The target is a DUF1805 domain-containing protein from Endomicrobiia.

Target sequence: MQLKQITVDGKTFEAFEGEIAPGTNLVFIKGAKGFIMCGYLNLETAEKFKNIAAIATGVKTVEDMLNAKIVKSTTFAQEAGIKTGMPVREALKLI

Starting minibinder sequence: SSFKDLVEELAKEFKSEDEEKIAKGAAQIQAILMSSTSSGVELTDEDLEELVESAKKNIEKVIDERKKS

All structures and binding effects here are computed rather than measured, and may be mistaken.

Is replacing the binder's Leu33 with Gln a predicted gain, a loss or neutral for binding?

Neutral. In helix 2, leucine lies against the target's Phe28, Lys30 and Phe35. Glutamine loses Lys30 but keeps both rings, which may be why a polar side chain is tolerated. The template, the best design so far and the basis of each step, remains the starting sequence.

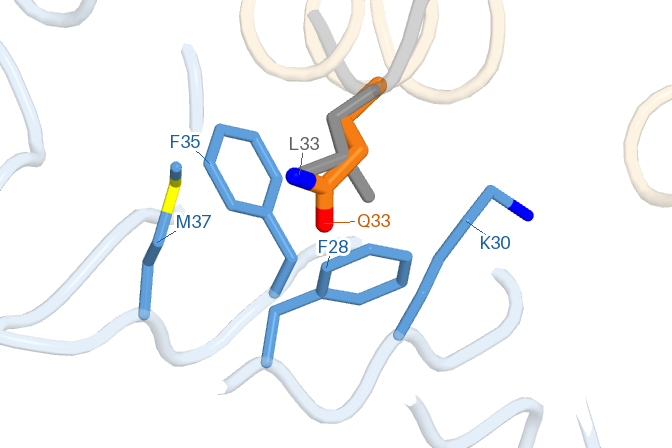
Leu33 to Gln, with the old side chain gray, the new one orange, and target Phe28, Lys30, Phe35 and Met37 blue. The close-ups each come from a single predicted structure, whose polar contacts are dashed; the description keeps to bonds found in a majority of the models.

What is the predicted verdict on Ala11 to Trp?

Detrimental. This helix 1 alanine rests on the target's Phe16. Tryptophan also reaches target Met1, Gly18, Glu19 and Ile20, but the binder's Phe3, Val7 and Glu8 give up existing contacts, suggesting that the bulky ring displaces the helix. Alanine stays.

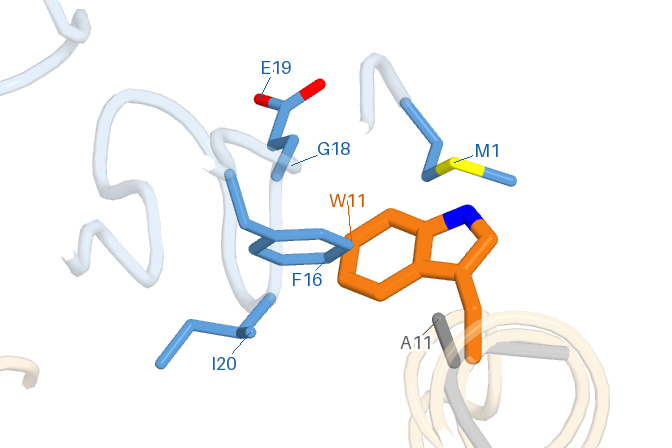
Ala11 to Trp, with target Met1, Phe16 and Ile20.

Could you say whether Ile22 to Val is expected to favor binding?

Yes, it is favorable. Both side chains touch the target's Ile20 from helix 2, so the contacts do not explain the benefit of being one carbon smaller. Val22 enters the template.

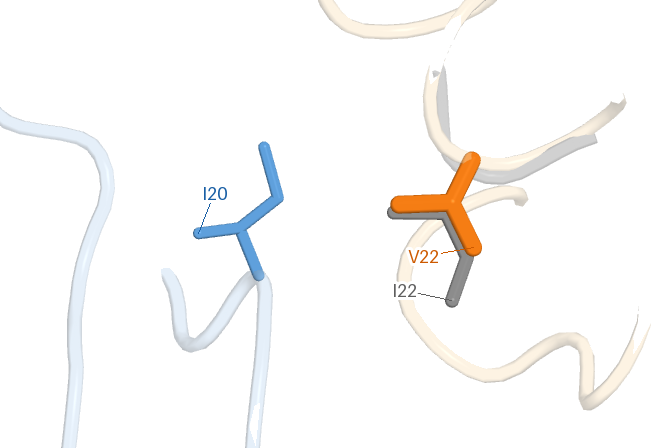
Ile22 to Val, beside target Ile20.

Does Met34 to Glu improve the binder's predicted affinity?

No, it drops. From helix 2, methionine fits among the target's Phe35, Thr45, Ala46, Phe49 and Asn51. Glutamate adds a hydrogen bond to Thr45 but loses Phe49, and its charge probably suits this largely nonpolar pocket poorly. The template keeps methionine.

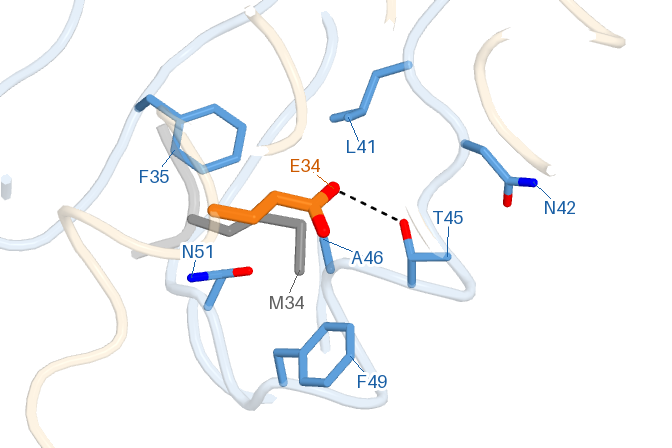
Met34 to Glu, among target Phe35, Thr45, Phe49 and Asn51.

Would you class Asp47 to Asn as a gain, a loss or neutral for modelled binding?

A loss. This helix 3 aspartate forms a salt bridge with the target's Lys48 and touches Phe49. Uncharged asparagine keeps only the latter contact. The binder's Glu50 pairs with Lys48 instead, apparently without making up the difference, and Asp47 stays.

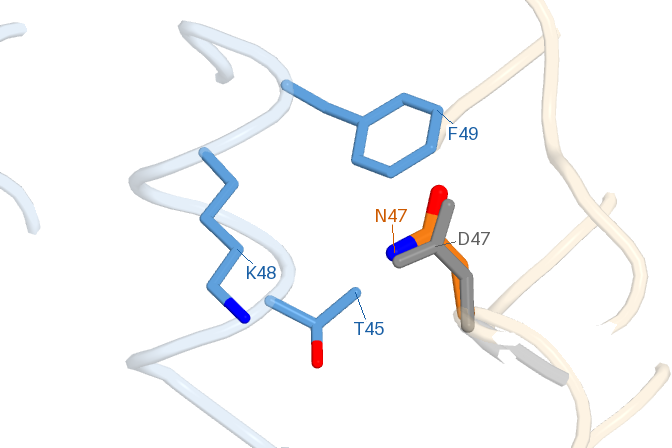
Asp47 to Asn, near target Lys48 and Phe49.

How does Ile59 to Trp fare in the prediction?

It is detrimental. Isoleucine in helix 3 meets the target's Ile20 and Tyr40, and tryptophan extends to Leu26 as well. However, the binder's Gln30 loses its hydrogen bond and packing with target Asn42, so accommodating the ring may cost more than it brings. Isoleucine remains.

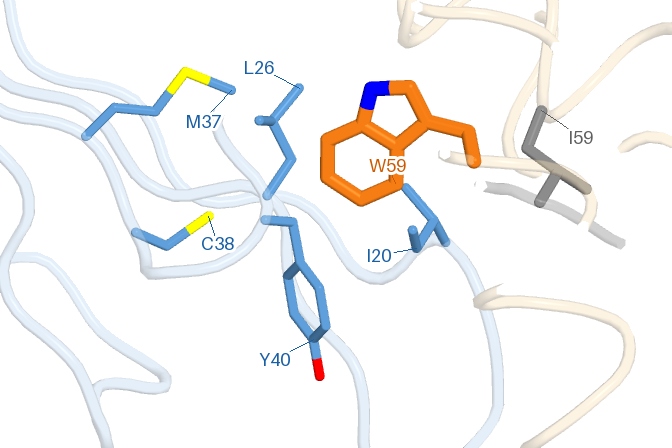
Ile59 to Trp, with the old binder laid onto the new pose, near target Ile20, Leu26 and Tyr40.

Is Arg66 to His a favorable replacement for computed binding?

Yes, and it joins the template. Near the end of helix 3, arginine touches the target's Pro22 and hydrogen bonds to its backbone. Histidine keeps the contact without the bond. A compact ring may sit well against proline, though the contacts alone do not account for the gain.

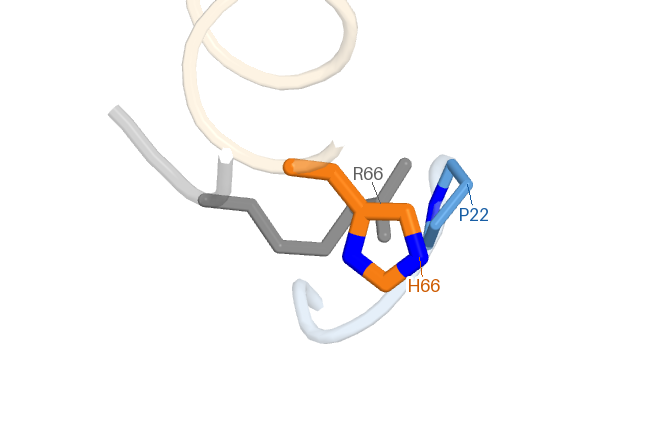
Arg66 to His, beside target Pro22.

Can you tell whether Thr37 to Val raises the expected affinity?

No, it lowers it. This helix 2 threonine lies against the target's Lys30, Lys33 and Gly34. Valine keeps these and adds Phe35, but the binder's Asp47 and Ile59 lose packing elsewhere. A hydroxyl may suit the lysine-flanked loop better than a methyl group does. Threonine is retained.

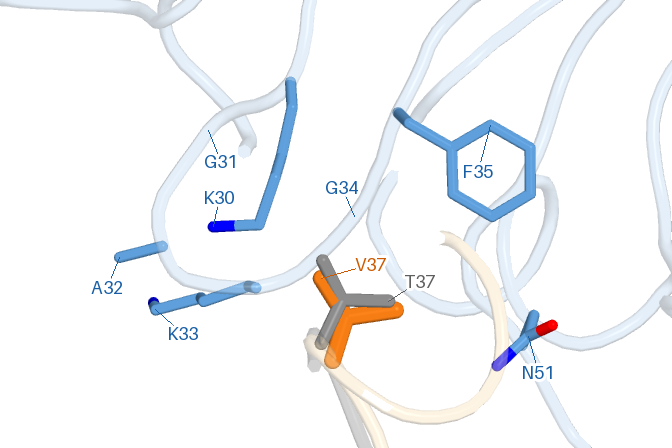
Thr37 to Val, with target Lys30, Lys33, Gly34 and Phe35.

Gain, loss or neutral: what is predicted for Ala55 to Arg?

A large loss. Alanine in helix 3 only grazes the target's Tyr40. Arginine hydrogen bonds to that residue's backbone and reaches target Asn42, while the binder's Met34 parts from target Phe49. The long, charged side chain probably crowds a close-fitting spot, and the template keeps alanine.

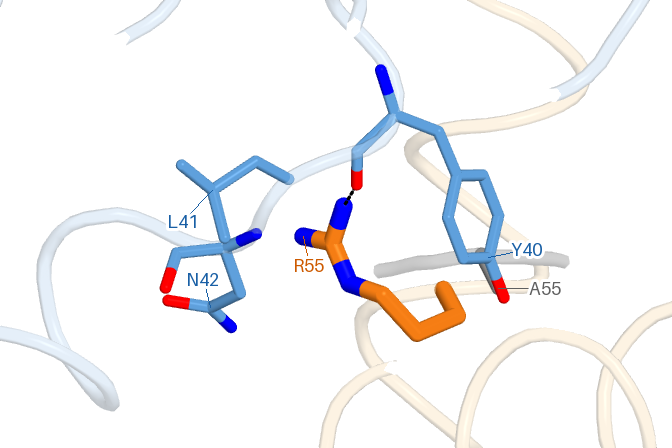
Ala55 to Arg, near target Tyr40, Leu41 and Asn42.

What is the computed verdict on Met34 to Ile?

Detrimental. Isoleucine preserves the backbone hydrogen bond to the target's Asn51, but loses methionine's packing against Ala46 and Asn51. Taken with the glutamate step, this suggests that the pocket prefers a long, flexible side chain that is also nonpolar. Met34 stays.

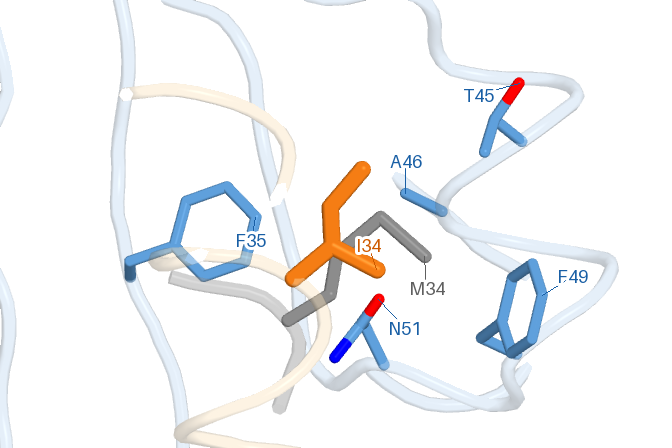
Met34 to Ile, among target Phe35, Ala46, Phe49 and Asn51.

Would you expect Val41 to Ile to favor binding?

No, it is predicted to be unfavorable. In the loop between helices 2 and 3, either residue leans on the target's Phe49, leaving the decline unexplained by the contacts. Valine remains.

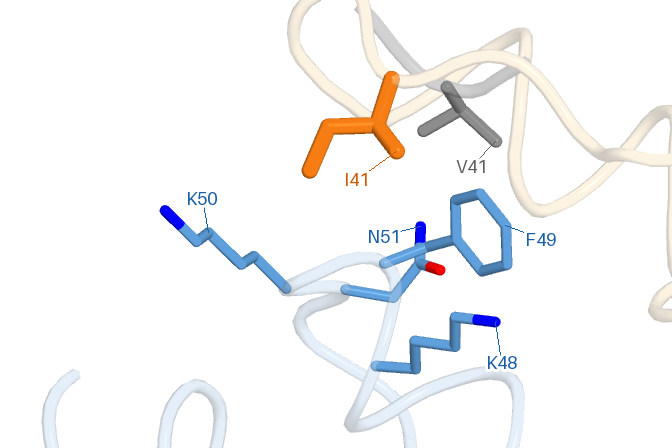
Val41 to Ile, beside target Phe49.

Does modelled affinity improve with Ser54 to Arg?

No, it falls sharply. Serine in helix 3 hydrogen bonds to the target's Asn42. Arginine does too, and adds a salt bridge to target Glu44, but the binder's Ile59 loses target Tyr40. As at position 55, bulk may outweigh a new polar interaction. The replacement is dropped.

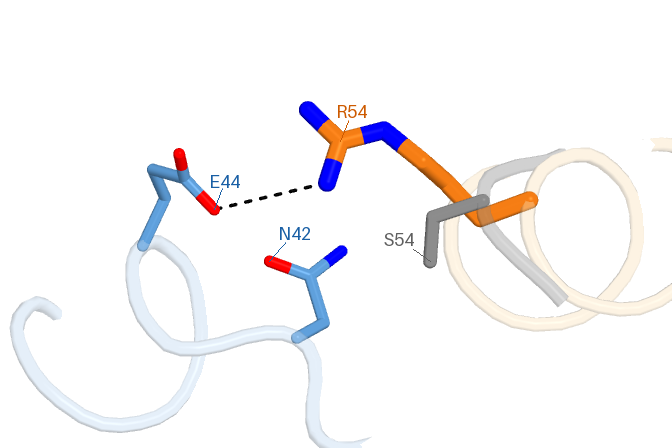
Ser54 to Arg, with target Asn42 and Glu44.

Does Gln30 to Phe count as a gain, a loss or neutral for predicted binding?

A large loss. From helix 2, glutamine contacts the target's Leu41 and Asn42 and hydrogen bonds to the Asn42 backbone. Phenylalanine touches target Met37 and Leu41 but cannot make that bond, possibly leaving a buried backbone group without a partner. The binder's Leu51 and Asn58 also lose contacts. Glutamine stays.

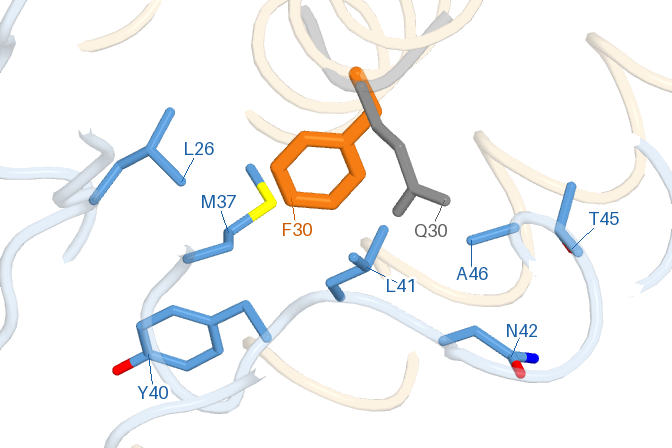
Gln30 to Phe, among target Met37, Leu41 and Asn42.

What verdict does the prediction give His66 to Asn?

Detrimental. Asparagine restores a hydrogen bond to the backbone of the target's Pro22 but gives up histidine's packing there. Both arginine and asparagine make this bond and trail histidine, so the ring's fit seems to matter more. His66 is kept.

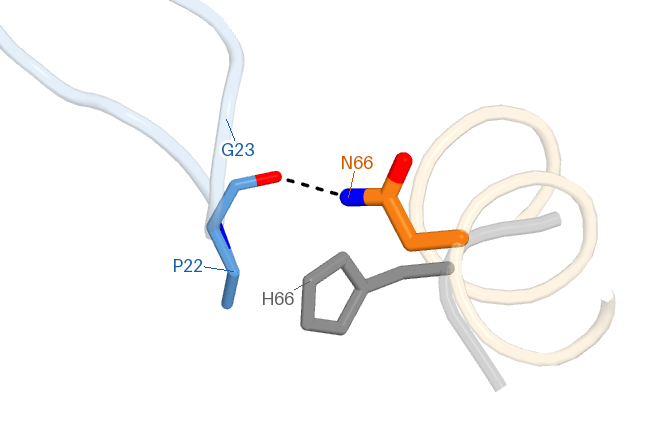
His66 to Asn, near target Pro22 and Gly23.

Could you say whether Val62 to Ala is favorable for modelled binding?

Yes, it is. Valine in helix 3 touches the target's Ala21 and Thr24, whereas alanine meets only Thr24. Less bulk may let the helix settle more comfortably, although no new contact confirms this. Ala62 passes into the template.

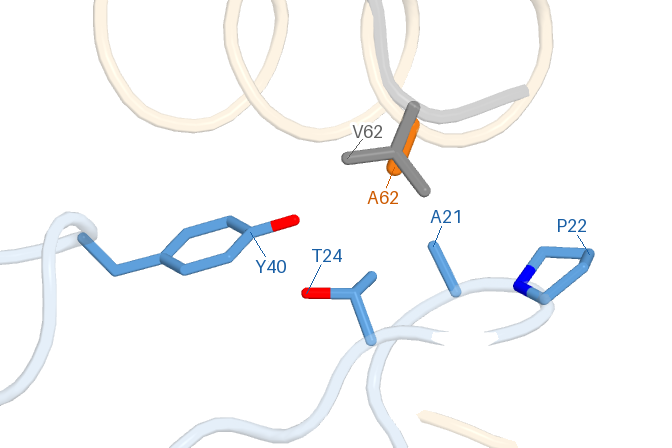
Val62 to Ala, with target Ala21 and Thr24.

Is predicted affinity any higher after Lys4 to Glu?

No, it is lower. Both residues touch the target's Leu3 from helix 1, but glutamate puts a negative charge near target Glu14. Repulsion is a plausible cause, and the binder's Glu8 also loses its hydrogen bond to the Leu3 backbone. Lysine stays.

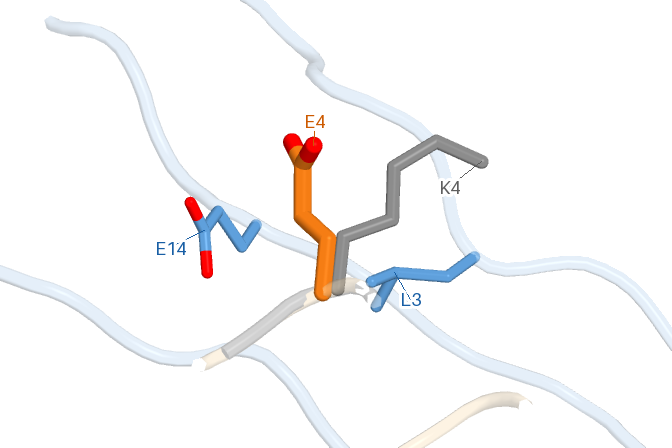
Lys4 to Glu, near target Leu3 and Glu14.

The best design combines Ile22 to Val, Arg66 to His and Val62 to Ala. It is predicted to bind far better than the starting design, with a confidently modelled interface.

Final sequence: SSFKDLVEELAKEFKSEDEEKVAKGAAQIQAILMSSTSSGVELTDEDLEELVESAKKNIEKAIDEHKKS

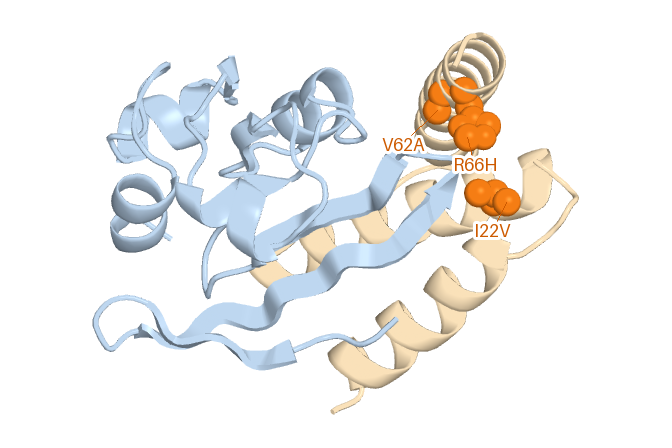
The final complex, with the target pale blue, the binder pale orange and the changed side chains as orange spheres.

The predictions favor a binder that covers this target's hydrophobic surface with closely fitted nonpolar side chains. Binder Phe3, Val7, Phe14, Ile29 and Leu33 spread over target Phe16, Ile20, Phe28 and Phe35, though position 33 also accepts glutamine. Flexible Met34 fills the pocket beside target Phe49, which Val41 and Leu43 also cover, and Ile59 spans target Ile20 and Tyr40.

Among polar binder residues, they favor Gln30 and Ser54 hydrogen bonding to target Asn42, Asp47 pairing with target Lys48, Thr37 beside the target's Lys33 loop, and His66 against target Pro22. Smaller side chains do better at binder positions 11, 22, 55 and 62.

They weigh against large replacements at binder positions 11, 54, 55 and 59, even when these add contacts, and against phenylalanine at 30, charge or branching at 34, isoleucine at 41, and a negative charge facing target Glu14.